Shaping a minibinder for a cyanobacterial phosphopantetheinyl transferase

The target, a 4'-phosphopantetheinyl transferase superfamily protein from Cyanobacteriota: MLEVCSWTVPPSNLQLSDREVHIWQADLTCLDAEVEKLAPLLSADEQHRAARFRFERDRRKFILARGILRNLLSQYLQCDPSTLSFEYGKYGKPTLIGSNLLSFNLAHSGDRVLYAVTQHDPIGIDIEQLRPVQQIEQIVSRYFSPEERQAFQSLPVNQQPLAFFRAWTGKEAFLKAIGSGLSLPLDQVAITLLPGQPAELLGLPADHSVKQWKLHQFVPAAGYVGAIVVPQKSLQIGFWQL

The starting binder, 75 residues long: MTKEELKEKAEKKFEEMEKSGFGGSNYGEADVSFDNITLEDAEYFIDNMEEYFYNYGSMYEVFMKFFNALDKLEE

Backbone model:
């Protein structure tokens, strides 16, 4: 059983080495009052995107998440957060414009947002709140490998949601690390499913090797699961509270 | 439209997008919520599905949340 991560206050002189991953957590319900402060930090295209949300609650969450991202990256880069420029891959993955800046990824579930930052290593992060899943067997049949399906079906029904979201977040974290969209066959991204076993990438599609990537699973808060995927190398993970 | 007609339309459109290789993943967009939607909200989502997947992240997660909410509409 994984225990909840210990989120700590970062050191006042924040440093990031090429041997570290920093994961940040924010609770957007606690930060809603910051929307007015953060909105001016957004670029014109981000303000346009914010204005396109149908529901005000989603617009405010987007402003918070993107404004916090700009503040975090600007701390590492020691620049004005409003001057950061992003470009977007074919499938929407944002990256900083510039050479050899930071690598980052973020994920949302409910009112929680996680930010992962590395010096140069590609990184994907995902978070999911545990919940009942409608049509879980159809999803498993379509997107899980045969071995994953067998492991899933061997579990008591009350353990199936946890196993599902652990595998799902691992798959999503891998896709996000490589910047891929739906063109990658999810049933070929195979993850350890059984509770109590170390998280591992068990299989990847052609052009990728499990020896090149490291999956790390964690519990960001009670009732949540999280995953990161990074290159296989010796890295230390810091968990910081916003 | 009826709930059942919307479910069929949504599934058809999702399958067409999946077949075309349209991609989205949770790349730091806002987490979408379909709490307390109406049939009109559901129709809006179906008509604008590509924008949601592009702006909100994982196509599979967004669709799963939507379909669950639509299924609950007539309790």
């Amino acid at each position: 059983m994984l225990e909840v991560c210990s989120w700590t206050v970062p050191p006042s002189n924040l440093q990031l080495s090429d041997r570290e991953v920093h994961i940040w957590q924010a609770d957007l319900t606690c930060l809603d009052a910051e929307v007015e402060k953060l909105a001016p930090l957004l670029s014109a295209d981000e303000q346009h995107r914010a204005a396109r949300f149908r529901f005000e609650r989603d617009r405010r969450k987007f402003i918070l998440a993107r404004g916090i991202l700009r503040n975090l990256l600007s701390q590492y880069l020691q620049c004005d957060p409003s001057t950061l420029s992003f470009e977007y891959g074919k499938y929407g993955k944002p990256t900083l414009i510039g050479s050899n800046l930071l690598s980052f990824n973020l994920a949302h579930s409910g009112d929680r947002v996680l930010y992962a930052v590395t010096q140069h290593d590609p990184i994907g992060i995902d978070i999911e709140q545990l919940r009942p899943v409608q049509q879980i067997e159809q999803i498993v049949s379509r997107y899980f490998s045969p071995e994953e399906r067998q492991a899933f079906q061997s579990l008591p029904v009350n353990q199936q949601p946890l196993a599902f979201f652990r595998a799902w977040t691992g798959k999503e974290a891998f896709l996000k690390a490589i910047g891929s969209g739906l063109s990658l066959p999810l049933d070929q991204v195979a993850i350890t499913l059984l509770p109590g076993q170390p998280a591992e990438l068990l299989g990847l599609p052609a052009d990728h090797s499990v020896k090149q990537w490291k999956l790390h699973q964690f519990v960001p808060a009670a009732g949540y699961v999280g995953a990161i995927v990074v290159p296989q190398k010796s890295l230390q993970i810091g968990f910081w509270q916003l | 439209m009826t709930k059942e007609e919307l479910k069929e339309k949504a599934e058809k459109k999702f399958e067409e997008m999946e077949k075309s290789g349209f991609g989205g993943s949770n790349y730091g967009e806002a987490d979408v919520s379909f709490d307390n939607i109406t049939l009109e909200d559901a129709e809006y989502f179906i008509d604008n599905m590509e924008e949601y997947f592009y702006n909100y992240g994982s196509m599979y997660e967004v669709f799963m949340k939507f379909f669950n909410a639509l299924d609950k509409l007539e309790e």

The site on the target spans a basic and aromatic stretch from Arg49 to Arg66, strands carrying His108 and Glu128, and helices bearing Ile139, Tyr143 and Trp168. The binder meets it with three helices and their loops. All structures and binding changes here come from computation, not experiment. Each trial makes substitutions in the best binder so far, called the reference. Residues belong to the binder unless marked as the target's.

1. What do G23T, N55Y and M64W do? Gly23 and Asn55 make only glancing contact, while helical Met64 rests on target Val133 and Ile139. Prediction: They stabilize the complex and are kept. Thr23 meets target Tyr91, Tyr55 meets target Arg49, and Trp64 covers target Gln135, Gln138 and Ile139. The larger side chains probably bury more surface.

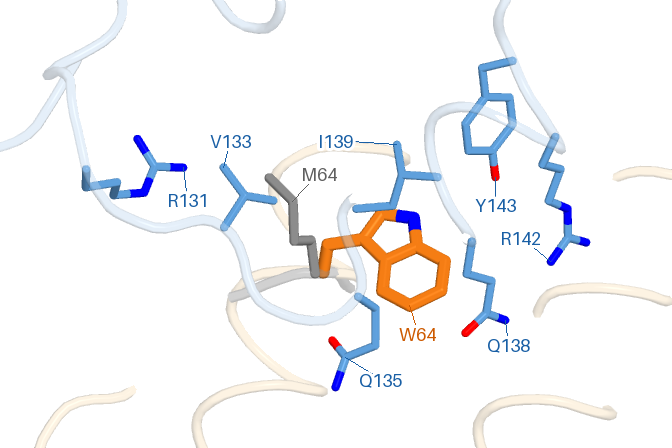
M64W near target Gln135, Gln138 and Ile139, with the old side chain gray, the new one orange and target residues blue. Here and below, any dashes link polar atoms that lie close in one sampled model; the text follows the consensus of the predictions, so the two can differ.

2. How do F14L, E18D and Y56L fare? In the first helix, Phe14 leans on target Arg142, and Glu18 bonds to target Arg142 and Tyr143. Tyr56 lies against target Phe53. Prediction: The complex is destabilized, and the reference stays. No reliable pose emerges, so lost reach and aromatic packing are only possible explanations.

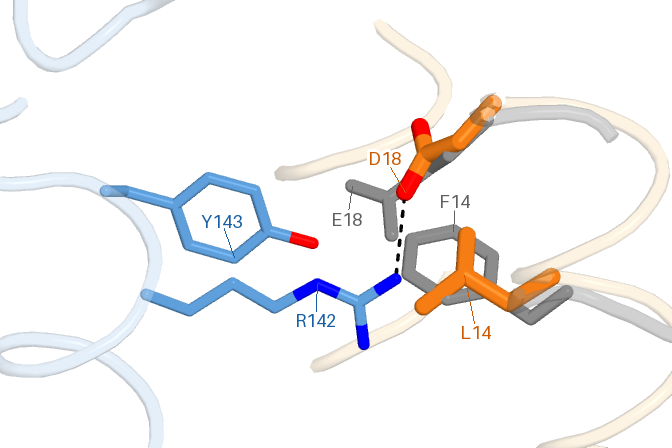
E18D and F14L beside target Arg142 and Tyr143.

3. What follows from Y27E and E61K? Loop residue Tyr27 hydrogen-bonds to the target's backbone around Lys176, and helical Glu61 faces target Asp126 and Glu128. Prediction: The pair stabilizes the complex and enters the reference. Glu27 makes little contact, but Lys61 forms salt bridges with both target acids. Turning repulsion into attraction probably outweighs the lost tyrosine contacts.

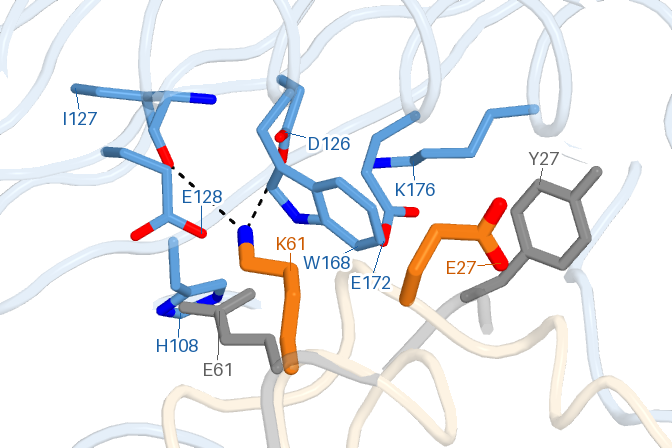
Y27E and E61K with target Asp126, Glu128 and Lys176.

4. Do E27D and Y60F matter? Glu27 grazes target Leu106 and Ala107, while Tyr60, in the third helix, sits against target Tyr143 and Trp168. Prediction: Stability is essentially unchanged, so neither is kept. Asp27 hydrogen-bonds to target Asn105. Phe60 retains both aromatic neighbors and adds target Leu186, suggesting the hydroxyl is dispensable.

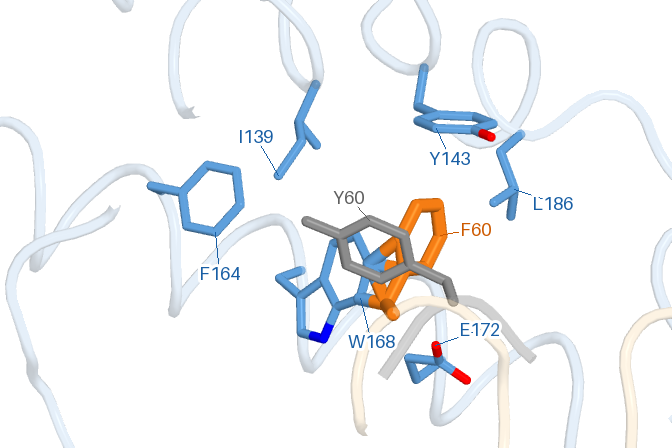
Y60F among target Tyr143, Trp168 and Leu186.

5. What about G28Y, S58A and W64T? Gly28 makes a backbone hydrogen bond with target His108, Ser58 bonds to target Glu172, and Trp64 covers target Ile139. Prediction: This set destabilizes the complex and is dropped. Tyr28 only brushes target His108, and Ala58 and Thr64 have no lasting partners. Lost hydrogen bonds and lost bulk could each contribute.

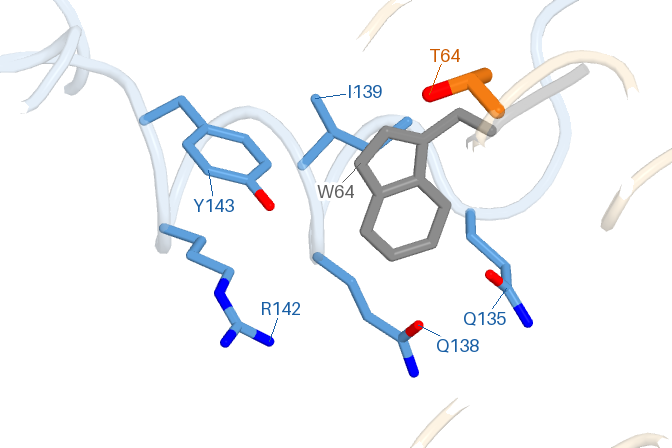
W64T near target Gln135, Gln138 and Ile139.

6. Where do E29D and Y54R lead? Loop residue Glu29 touches target Phe62 and pairs with target Arg66, while Tyr54 lies over target Tyr91 and Gly92. Prediction: Stability is about the same, and the reference stands. Asp29 keeps both partners and adds a backbone bond to target His108, whereas Arg54 disengages. A gain may be offsetting a loss.

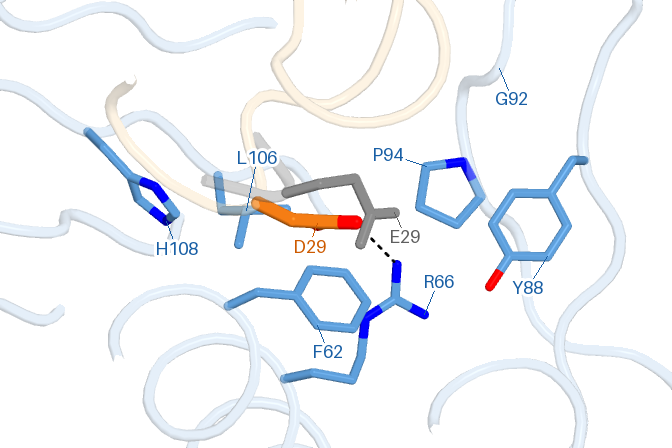
E29D with target Phe62, Arg66 and His108.

7. How does the complex take E18R, D41E and Y56F? Glu18 pairs with target Arg142, Asp41 pairs with target Arg54, and Tyr56 contacts target Phe53. Prediction: It is strongly destabilized, and all three are discarded. Glu41 switches to target Arg57 and Phe56 keeps its neighbor. Arg18 loses the salt bridge and brings positive charge toward target Arg142, a plausible cause.

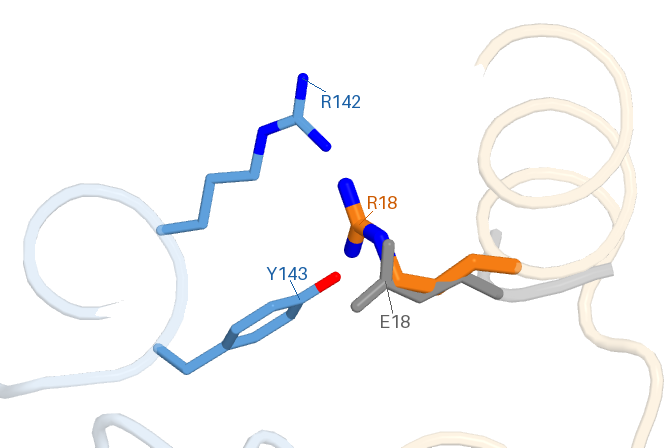
E18R beside target Arg142 and Tyr143.

8. What comes of E27R, S33N and F67Q? Glu27 is scarcely engaged, Ser33 bonds to target Arg57 and Asp58, and Phe67 rests on target Gln135. Prediction: Together they stabilize the complex and are carried forward. Arg27 lies along target Tyr88 and Gly92, Asn33 preserves the backbone bonds, and Gln67 makes little contact. The pose shifts and Glu29 pairs with target Arg49, so the benefit may be partly indirect.

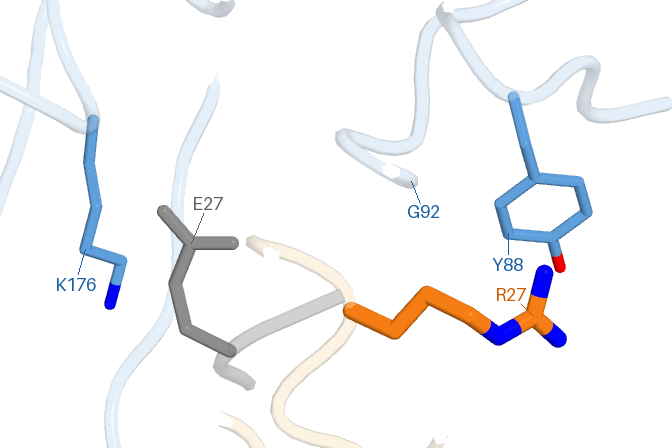
E27R near target Tyr88 and Gly92.

9. What is the effect of N26P, Y60A and L70I? Asn26 shares a backbone hydrogen bond with target Tyr91, Tyr60 touches target Tyr143, Trp168 and Leu186, and Leu70 has no regular partner. Prediction: They destabilize the complex and are set aside. Pro26 loses the backbone bond, probably because proline lacks an amide hydrogen. Ala60 no longer reaches target Leu186, and Ile70 stays uninvolved.

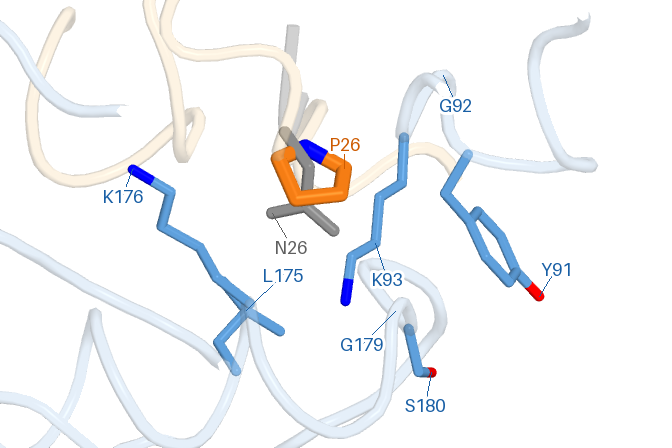
N26P near target Tyr91, Lys93 and Lys176.

10. What happens with D31Y, F34Y and N68Q? Loop residue Asp31 nestles against target His108 and Ser109 and bonds to the backbone of target Gly110. Phe34 and Asn68 only skim the surface. Prediction: Destabilization is severe, and the reference is retained. No trustworthy pose is found, though tyrosine may be too large for the niche Asp31 occupies.

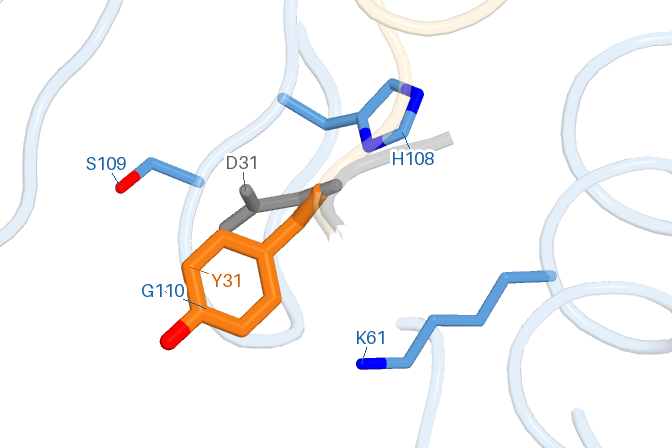
D31Y with target His108, Ser109 and Gly110.

11. How do R27I, E29W and Y55E play out? Arg27 contacts target Tyr88 and Gly92, Glu29 pairs with target Arg49, and Tyr55 leans on that same arginine. Prediction: The trio greatly destabilizes the complex and is rejected. Ile27 meets target Tyr91, and Trp29 meets target Phe62 and Leu106 but cannot form a salt bridge. Glu55 pairs with target Arg49 and Arg52, which apparently does not compensate.

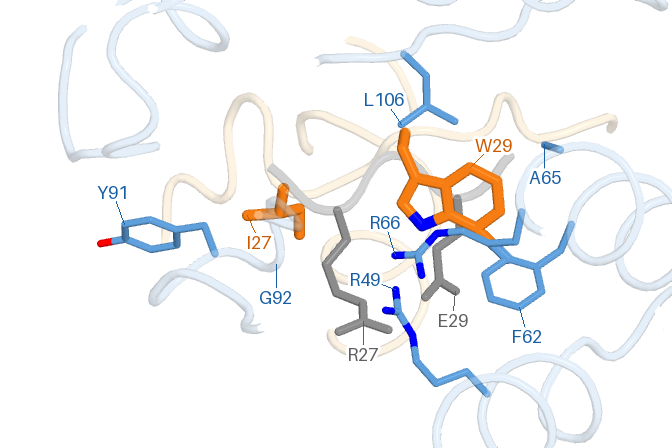
E29W and R27I near target Arg49, Phe62 and Tyr91, with the old binder laid onto the new pose.

12. What do Y56D, Y60H and K61R bring? Tyr56 contacts target Phe53 and Asp58, Tyr60 sits against target Trp168, and Lys61 pairs with target Glu128. Prediction: A large destabilization leaves the reference as it was. His60 and Arg61 keep their predecessors' partners, but Asp56 loses both of its own and the pose moves. Removing the ring at position 56 is the likeliest cause.

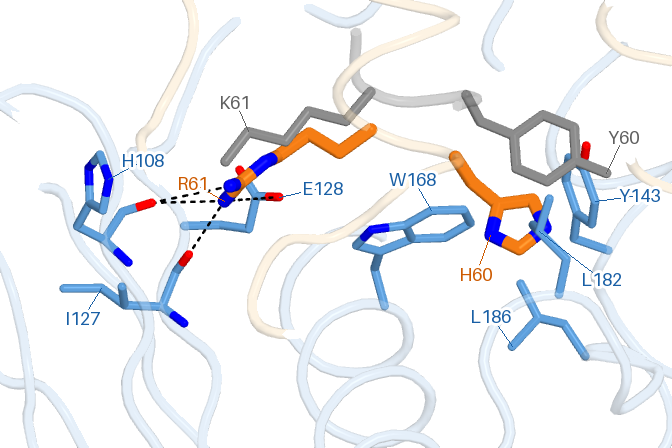
K61R and Y60H with target Glu128, Tyr143 and Trp168.

13. What results from F14R, E29D and K72N? Phe14 and Lys72 have no consistent partners, while Glu29 touches target Phe62 and pairs with target Arg49. Prediction: The complex is stabilized, making this the reference. Asp29 bridges target Arg49 and Arg66, and Gly28 and Asp31 gain backbone bonds to target His108. Arg14 sits near the like-charged target Arg142, and Asn72 hardly engages. A better-seated loop may explain the gain, although E29D brought no net benefit alongside Y54R in trial 6.

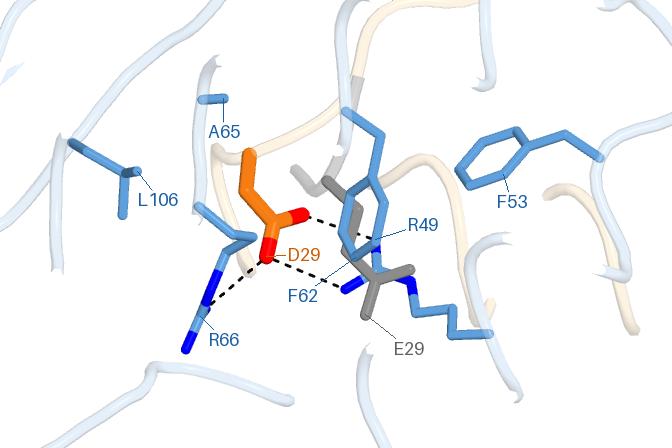
E29D with target Arg49, Phe62 and Arg66.

14. How do F34W, I37S and Y55E turn out? Phe34 and Ile37 both contact target Phe55, while Tyr55 lies against target Arg49 and Arg52. Prediction: They sharply destabilize the complex and are not adopted. Without a dependable pose the cause is uncertain, but Y55E also features in trial 11, hinting that the ring is worth more than a charge.

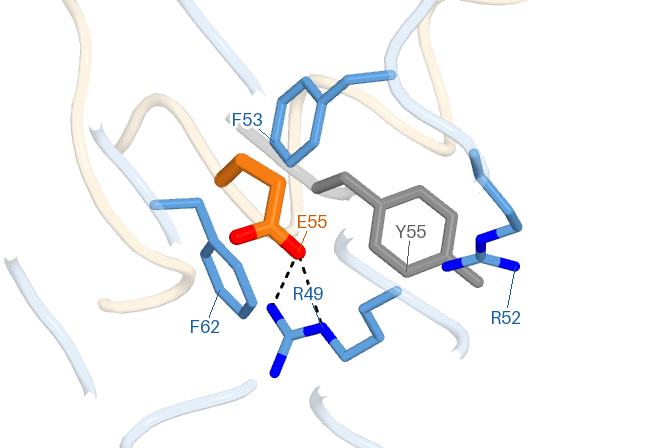
Y55E near target Arg49 and Arg52.

15. What changes with N26P, D31E and F63Y? Asn26 bonds to the backbone of target Tyr91, Lys93 and Ser180, Asp31 bonds to target His108 and Gly110, and Phe63 has no stable contact. Prediction: The complex is destabilized, and the reference holds. Pro26 trades hydrogen bonds for packing, Glu31 loses the bond to target His108, and Tyr63 stays unengaged. As in trial 9, weaker loop anchoring may be responsible.

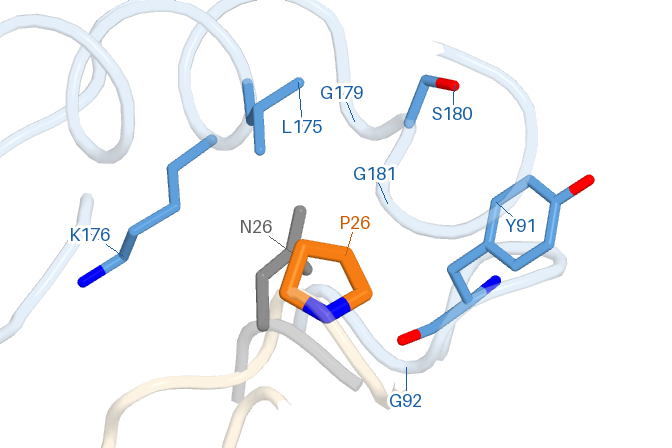
N26P among target Tyr91, Lys176 and Ser180.

The best design overall comes from trial 13 and is predicted to form a far more stable complex than the start, with a confidently modelled interface: MTKEELKEKAEKKREEMEKSGFTGSNRGDADVNFDNITLEDAEYFIDNMEEYFYYYGSMYKVFWKFQNALDNLEE

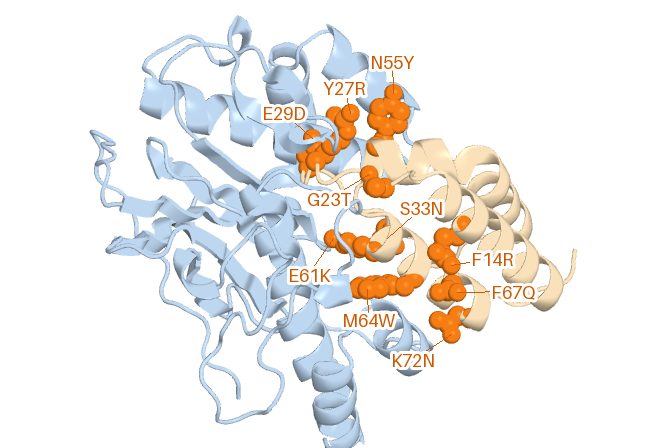
The final complex, with the target pale blue, the binder pale orange and side chains that differ from the start as orange spheres.

What does this target want from a binder? Since substitutions came in groups, individual preferences are inferred. The predictions favor matched charges: Lys61 facing target Glu128, Glu18 facing target Arg142, Asp29 between target Arg49 and Arg66, and Asp41 facing target Arg54. They favor tyrosines at 55 and 56 against target Arg49 and Phe53, tyrosine or phenylalanine at 60 beside target Tyr143 and Trp168, and tryptophan at 64 over target Ile139. In the loop, they favor the hydrogen bonds that Asn26, Gly28 and Asp31 make around target Tyr91 and His108. They argue against proline at 26, bulk at 28, 29 or 31, arginine at 18, an acid at 61, and small or acidic replacements for the interface rings.